A tryptophan, the only one in the target, sat on a strand of the binding site, near an aspartate and alongside a helical surface. The target was a NifU C-terminal domain-containing protein from Halobacteria, of the NIF system for FeS cluster assembly, and the binder was an antibody Fv. Every structure and ranking here came from computational prediction, with no affinity measured.

The target sequence: MEADTSTTSNRASEDVDALLEEVASFLRRNFPQIAMHGGNAAIQDLDPESGEVWIQLSGACGGCGISPMTTQAIQSRLPMEIDDITEVHIHTV

The starting design: VH: QVQLVQSGAEVKKPGSSVKVSCKASGYTFTLYTIHWVRQAPGQGLEWMGIINLLFGNQYYNQRFKGRVTITADESTSTAYMELSSLRSEDTAVYYCARSLVYSGALAYWGQGTLVTVSS VL: DIVMTQTPLSLSVTPGQPASISCRSSQSLQLSKNKYLLHWYLQKPGQSPQLLIYKASNRASGVPDRFSGSGSGTDFTLKISRVEAEDVGVYYCMQNFQNSPTFGQGTKLEIK

Predicted structure:
Amino acid sequence: MEADTSTTSNRASEDVDALLEEVASFLRRNFPQIAMHGGNAAIQDLDPESGEVWIQLSGACGGCGISPMTTQAIQSRLPMEIDDITEVHIHTV
Amino acid sequence: QVQLVQSGAEVKKPGSSVKVSCKASGYTFTLYTIHWVRQAPGQGLEWMGIINLLFGNQYYNQRFKGRVTITADESTSTAYMELSSLRSEDTAVYYCARSLVYSGALAYWGQGTLVTVSS
Amino acid sequence: DIVMTQTPLSLSVTPGQPASISCRSSQSLQLSKNKYLLHWYLQKPGQSPQLLIYKASNRASGVPDRFSGSGSGTDFTLKISRVEAEDVGVYYCMQNFQNSPTFGQGTKLEIK
């Protein structure tokens, strides 16, 4: 019966959008090679409470110079650079 | 208030092309994917393709054999879908939709654009 | 492509009675523990589709609690505890587990 549903929903949505913007900006700045080598990446899920993000990688870029180090770098650097991110899951299709 | 507003209905001849626009507002355009989905009269939903503005790439349903081109203009927050070599079976309502970033569900849909292909 | 199979394709329900729609995928849609990339939509007559349930069991904003989703792996169910006249339309499941999303065939719900 109170108006807290509107206020609570708006704040949670804005917090998620802000976190998404930080993750997206990080990925666009730091790892454009995924797209240039014919790969595809998408954020499949973001859990703002746990700070977990799931990133799907797809495409046929096995010989294109994207290394396991790039995947490991995303997994280690993203939580280091974005306080609200604790863990990055890479899912290949 | 996320909104997706599409261009108006079109009547096209076989062999021509159509370009449908989808103007987005109420969110940061580059953070979310835009999907295109069509529905022939009396039929189900058919996914056509996606533009992923995060990495600037597109992915298409191969059933269209390269007849679909999806683009975006970030300065106007507008996505476009162009379907070439139109056939009568391409008569359909064409929708744009924005995903939820953390699930890929299509949470927001445009109003649809009827494209009629007839001689 | 992951094939999505809905049953039944048509459903006629007396108002106030429950309804159940099944969706089966040709392969698992599990992203992680308790995360399934399976979504449900309702298209009311003359309208665009609207999201009902995302990730198998989460109701989208504004969706009444008489709608619920369940399932795991390859087998998913949408339930309506008490069907109302406004629930008429076509229900679709969709997967986005692969980079080429696919829809089920649709289930038309009518009021008897």

Numbering ran sequentially along each chain, with H: and L: marking the binder's heavy and light chains and target residues left unprefixed. At the outset, H:Leu31 and H:Leu54 lay against the helix, H:Phe55 nestled among Leu27, Ala35 and Ala41, and CDR-H3 paired with the backbone of Gln44. The light chain covered Trp54 and offered lysines to Asp45. This design was the first reference, and edits carried forward only when a variant outranked the reference and replaced it.

The first variant, H:N57R, ranked level with the reference. Arginine kept the asparagine's hydrogen bond to the Gly39 backbone and also leaned on Gly38 and Asn40, but the added contact brought no evident benefit.

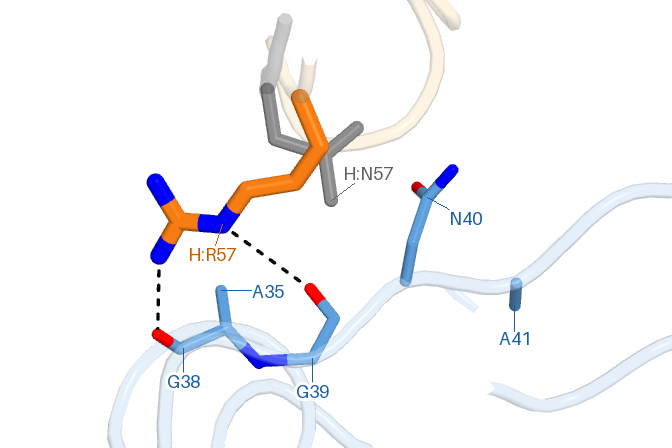
H:N57R near Gly38, Gly39 and Asn40, with the old side chain gray, the new one orange and target residues blue. Only one of the repeated predictions is pictured each time, with dashes for its possible hydrogen bonds; a bond that most other predictions lack is treated as absent in the text.

Combining H:T28Y, H:L54W, H:Y102K and L:L31V gave a lower rank. Previously, H:Leu54 had met Ala24 and Arg28, H:Tyr102 had met Val16, Asp45 and Leu46, and L:Leu31 had met Gln44 and Trp54, while H:Thr28 grazed Glu21. The variant could not be placed reliably, so the cause remained open.

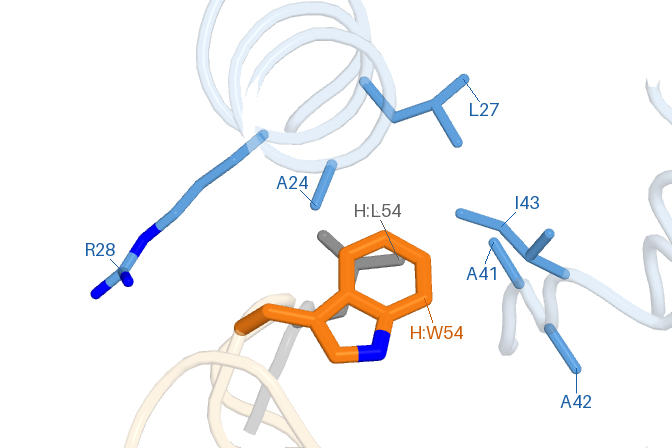
H:L54W beside Ala24, Leu27 and Arg28.

A variant carrying H:L31Y, H:L54F, H:Y59R and H:G104H ranked lower, and its pose shifted. H:Tyr31 lost Leu20 and H:Phe54 lost Arg28, suggesting that aromatic rings fitted the helix less well than leucines. H:Arg59, like the tyrosine, only brushed Asn40. New hydrogen bonds from H:His104 to the Ile43 backbone and between the H:Tyr102 and Asp45 backbones did not compensate.

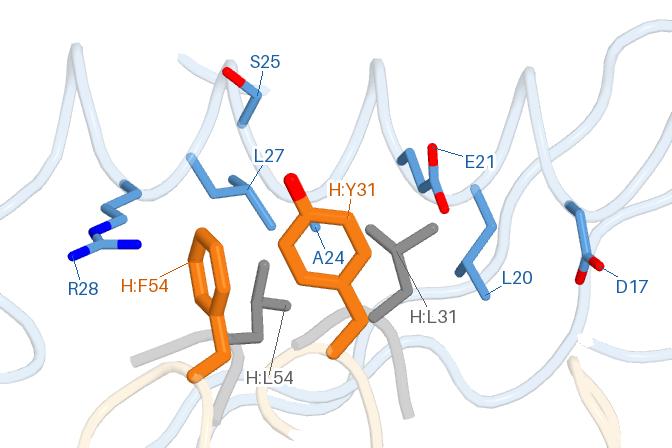
H:L54F and H:L31Y with Leu20, Glu21, Ala24 and Arg28.

On its own, H:S103G ranked higher and became the reference. Glycine preserved the backbone hydrogen bond with Gln44, while neighbouring H:Tyr102 lost its packing against Asp45. Those contacts did not explain the gain, though glycine's flexibility may have eased the loop against the strand.

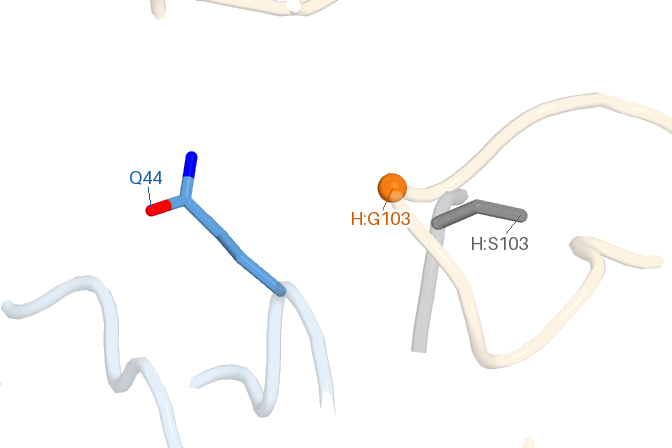
H:S103G next to Gln44.

The pair H:G103T and L:F97M ranked lower. Threonine lost the backbone bond with Gln44, methionine gave up the phenylalanine's contact with His91, and H:Leu31 came away from Leu20. A branched side chain may have crowded the backbone pairing, but neither edit was tested alone.

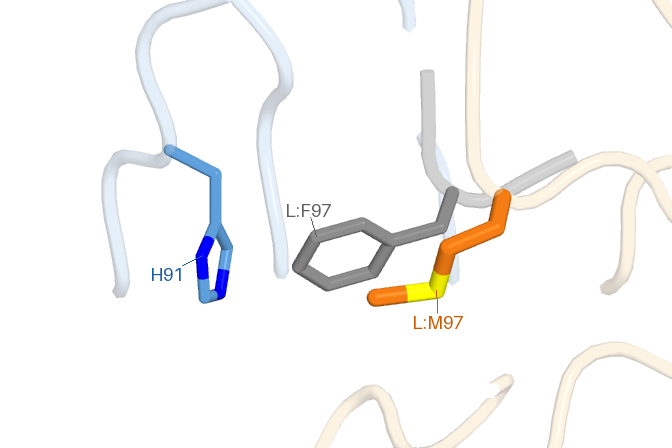
L:F97M beside His91.

With H:L31H, the design ranked lower. Leucine had rested on Leu20 and Glu21, whereas histidine only skimmed Glu21. This single edit suggested that the helix preferred an aliphatic partner here to a polar ring.

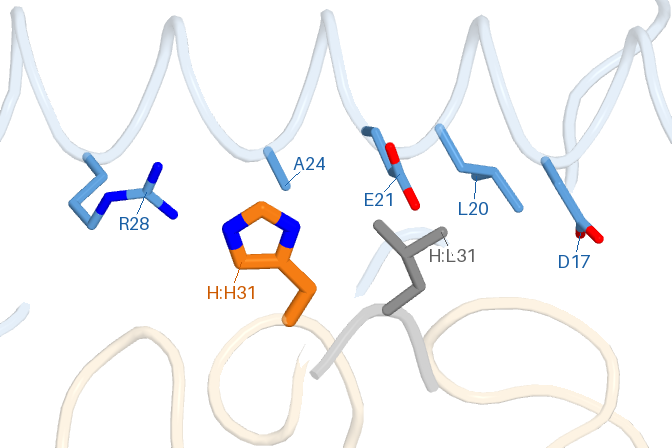
H:L31H with Asp17, Leu20 and Glu21.

Together, H:L31N, H:F55N, L:S32W and L:N99W ranked far lower. In the reference, H:Phe55 had been surrounded by Leu27, Arg28, Ile34, Ala35 and Ala41, H:Leu31 had lain on the helix, L:Ser32 had touched Trp54, and L:Asn99 had hydrogen-bonded to Gln56 and Ser58. Removing hydrophobic groups while adding bulk elsewhere plausibly hurt, but no dependable pose emerged to show how.

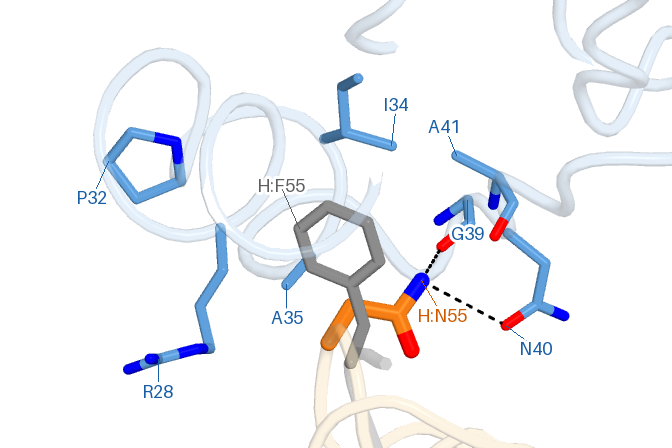
H:F55N among Arg28, Ile34, Ala35 and Ala41.

L:N99L left the rank essentially unchanged. Leucine traded hydrogen bonds to Gln56 and Ser58 for packing against Gln56, and H:Leu31 lost Leu20. Those polar contacts from CDR-L3 therefore seemed replaceable.

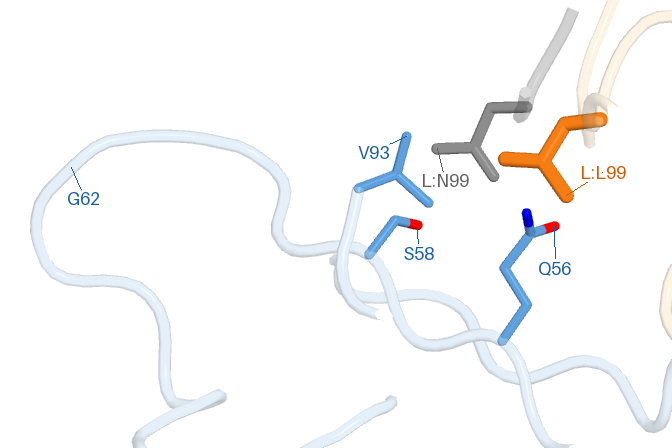
L:N99L near Gln56 and Ser58.

The variant with H:S99T and L:K35I ranked higher, and both edits carried forward. Isoleucine stayed against Trp54 but surrendered the lysine's salt bridge to Asp45, while neither residue at H:99 steadily touched the target. L:Ser32 gained a hydrogen bond to Trp54, the L:Phe97 backbone bonded to Gln56, and H:Tyr102 reached Ala3, although H:Asn52 lost its bond to Asn40. A nonpolar neighbour may have suited the indole ring, but an indirect effect of the threonine was also possible.

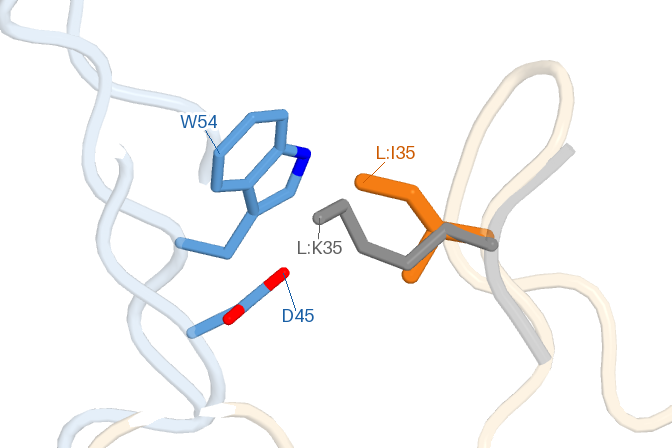
L:K35I with Asp45 and Trp54.

H:F55A with H:G104L ranked far lower. Phenylalanine had engaged Leu27 and the strand from Ala41 to Ile43, whereas alanine scarcely reached the target, and H:Leu54 lost its backbone bond to Arg28. H:Leu104 added packing against Ile43 and Gln44. The vacated pocket looked the likelier cause, although the pair did not isolate it.

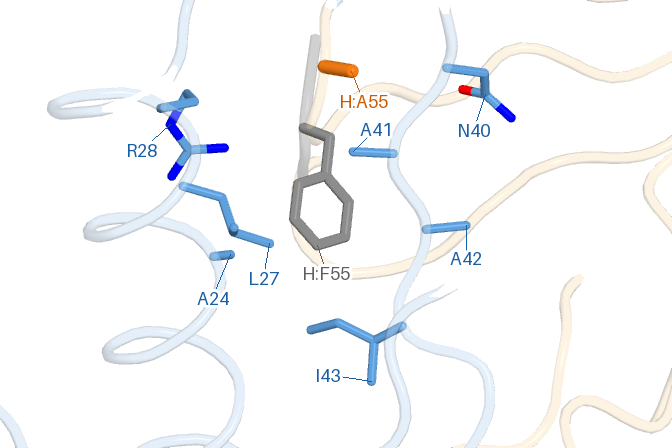
H:F55A among Leu27, Ala41, Ala42 and Ile43.

For L:Q98T, the rank stayed about the same. Glutamine had only brushed Gln56 and Val93, and threonine made no lasting contact. Elsewhere, CDR-H2 gained hydrogen bonds to Asn40 and the Ala41 backbone, while L:Asn99 lost its bond to Ser58.

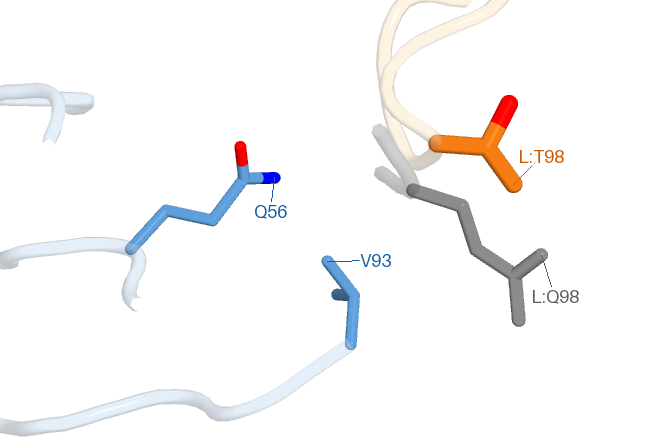
L:Q98T near Gln56 and Val93.

Introducing H:F55L, H:Y102L, H:Y108W and L:R59K sent the rank far lower. H:Leu55 touched Asn40 and Ala41 but no longer Leu27, and H:Leu102 met Leu46 in place of Met1, Ala3 and Pro48. The H:Tyr108 bond to the Glu2 backbone disappeared, as did the H:Gly103 backbone bond to Asp45 and the faint contact of L:Arg59 with Thr5. Losing the ring at H:55 again accompanied a large drop, amid other losses.

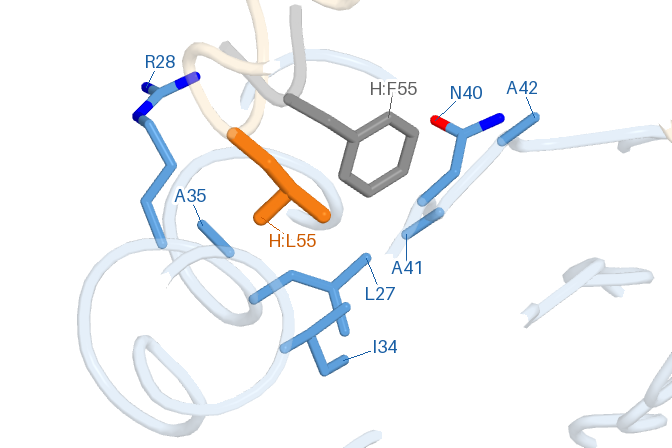
H:F55L with Leu27, Asn40 and Ala41.

H:L54I and H:G104N together ranked higher, giving a new reference. Isoleucine kept Ala24 and reached Ile43, though without the backbone bond to Arg28, against which H:Phe55 now rested. Where glycine had hardly met Gln44, asparagine packed against it and hydrogen-bonded to the backbones of Ile43 and Gln44. Closer pairing with this strand may have outweighed the losses, which included contacts with Ala3 and Ser58.

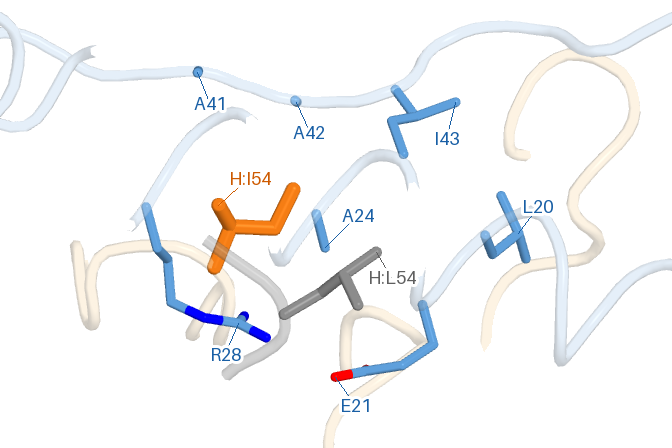
H:L54I near Ala24, Arg28 and Ile43.

The combination of H:L53F, H:F55Y, H:N57V and H:V101P ranked higher and took over as the reference. Tyrosine retained the ring's packing and added hydrogen bonds to the backbones of Leu27 and Phe31, as a hydroxyl can when a pocket has exposed peptide groups. Proline stayed on Val16 and Leu20 and formed a backbone bond with Leu46, perhaps also stiffening the loop. H:Ile54 recovered the backbone bond to Arg28. Like their predecessors, H:Phe53 grazed Arg28 and H:Val57 lay on Asn40. The contacts pointed toward tyrosine and proline, but the credit belonged to the set.

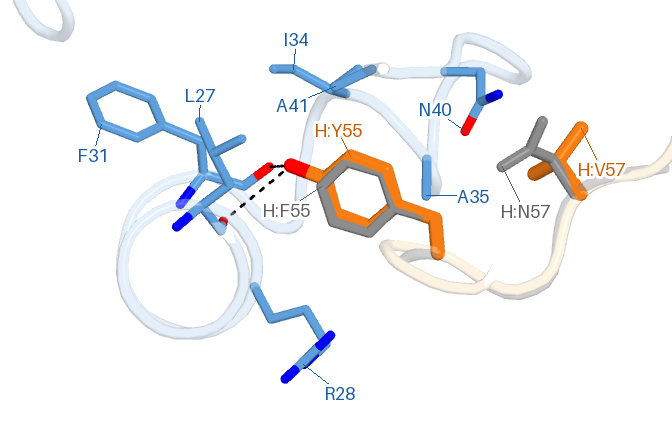
H:F55Y and H:N57V with Leu27, Phe31 and Asn40.

Pairing L:F97L with L:N99L made no clear difference to the rank. The L:Leu97 backbone kept the bond to Gln56 and also bonded to Gln44, and L:Leu99 settled on Val93, which asparagine had only skimmed. Meanwhile H:Tyr59 lost Asn40 and Ser58, possibly offsetting those gains.

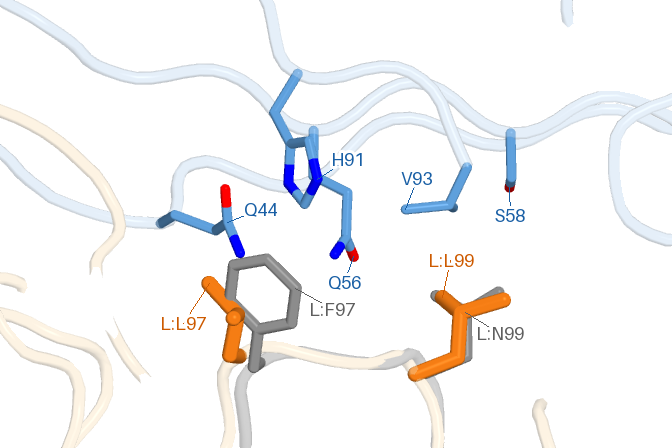
L:F97L and L:N99L near Gln44, Gln56 and Val93.

The variant L:Q98V ranked on a par with the reference. Valine, like glutamine, made only glancing contact with Gln56, consistent with a position at the rim of the interface.

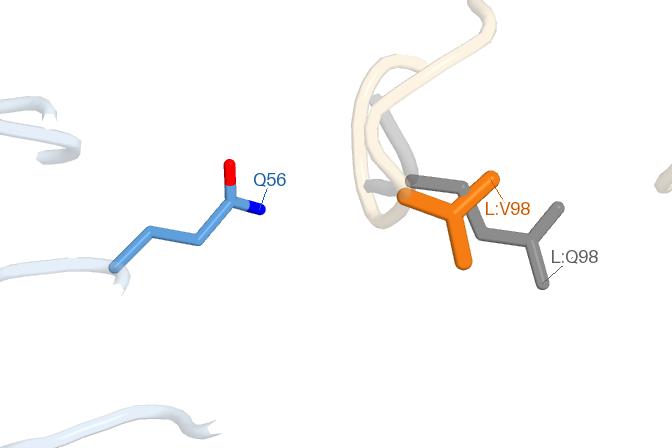
L:Q98V beside Gln56.

The best design overall thus carried H:L53F, H:L54I, H:F55Y, H:N57V, H:S99T, H:V101P, H:S103G, H:G104N and L:K35I. It ranked far higher than the start, with a confidently predicted interface.

Its sequence: VH: QVQLVQSGAEVKKPGSSVKVSCKASGYTFTLYTIHWVRQAPGQGLEWMGIINFIYGVQYYNQRFKGRVTITADESTSTAYMELSSLRSEDTAVYYCARTLPYGNALAYWGQGTLVTVSS VL: DIVMTQTPLSLSVTPGQPASISCRSSQSLQLSKNIYLLHWYLQKPGQSPQLLIYKASNRASGVPDRFSGSGSGTDFTLKISRVEAEDVGVYYCMQNFQNSPTFGQGTKLEIK

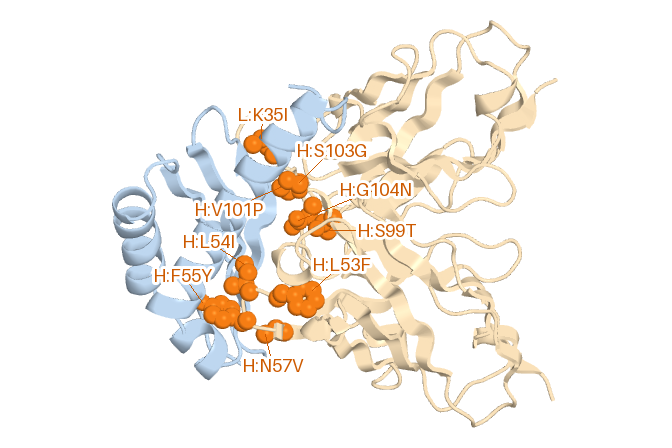
The whole final complex, with the target pale blue, the binder pale orange and side chains that differ from the start as orange spheres.

What did this target want from a binder? The predictions favored an aromatic ring at H:55, with tyrosine both filling the pocket around Leu27, Ile34 and Ala41 and bonding to nearby backbone. Along the helix, they favored aliphatic side chains at H:31 and H:54, with H:Tyr32 hydrogen-bonding to Asp17. From Ile43 to Leu46 they favored backbone pairing, supplied by H:Pro101, H:Gly103 and H:Asn104. Around Trp54, the preferred design placed L:Leu31, L:Ser32 and L:Ile35, leaving L:Lys55 to pair with Asp45, while L:98 and L:99 tolerated modest changes without benefit.

The predictions argued against histidine at H:31 and, on the weaker evidence of combined edits, against aromatic bulk at H:54, threonine at H:103 and replacing H:Tyr102. Every variant that gave up the aromatic ring at H:55, always alongside other edits, ranked far lower.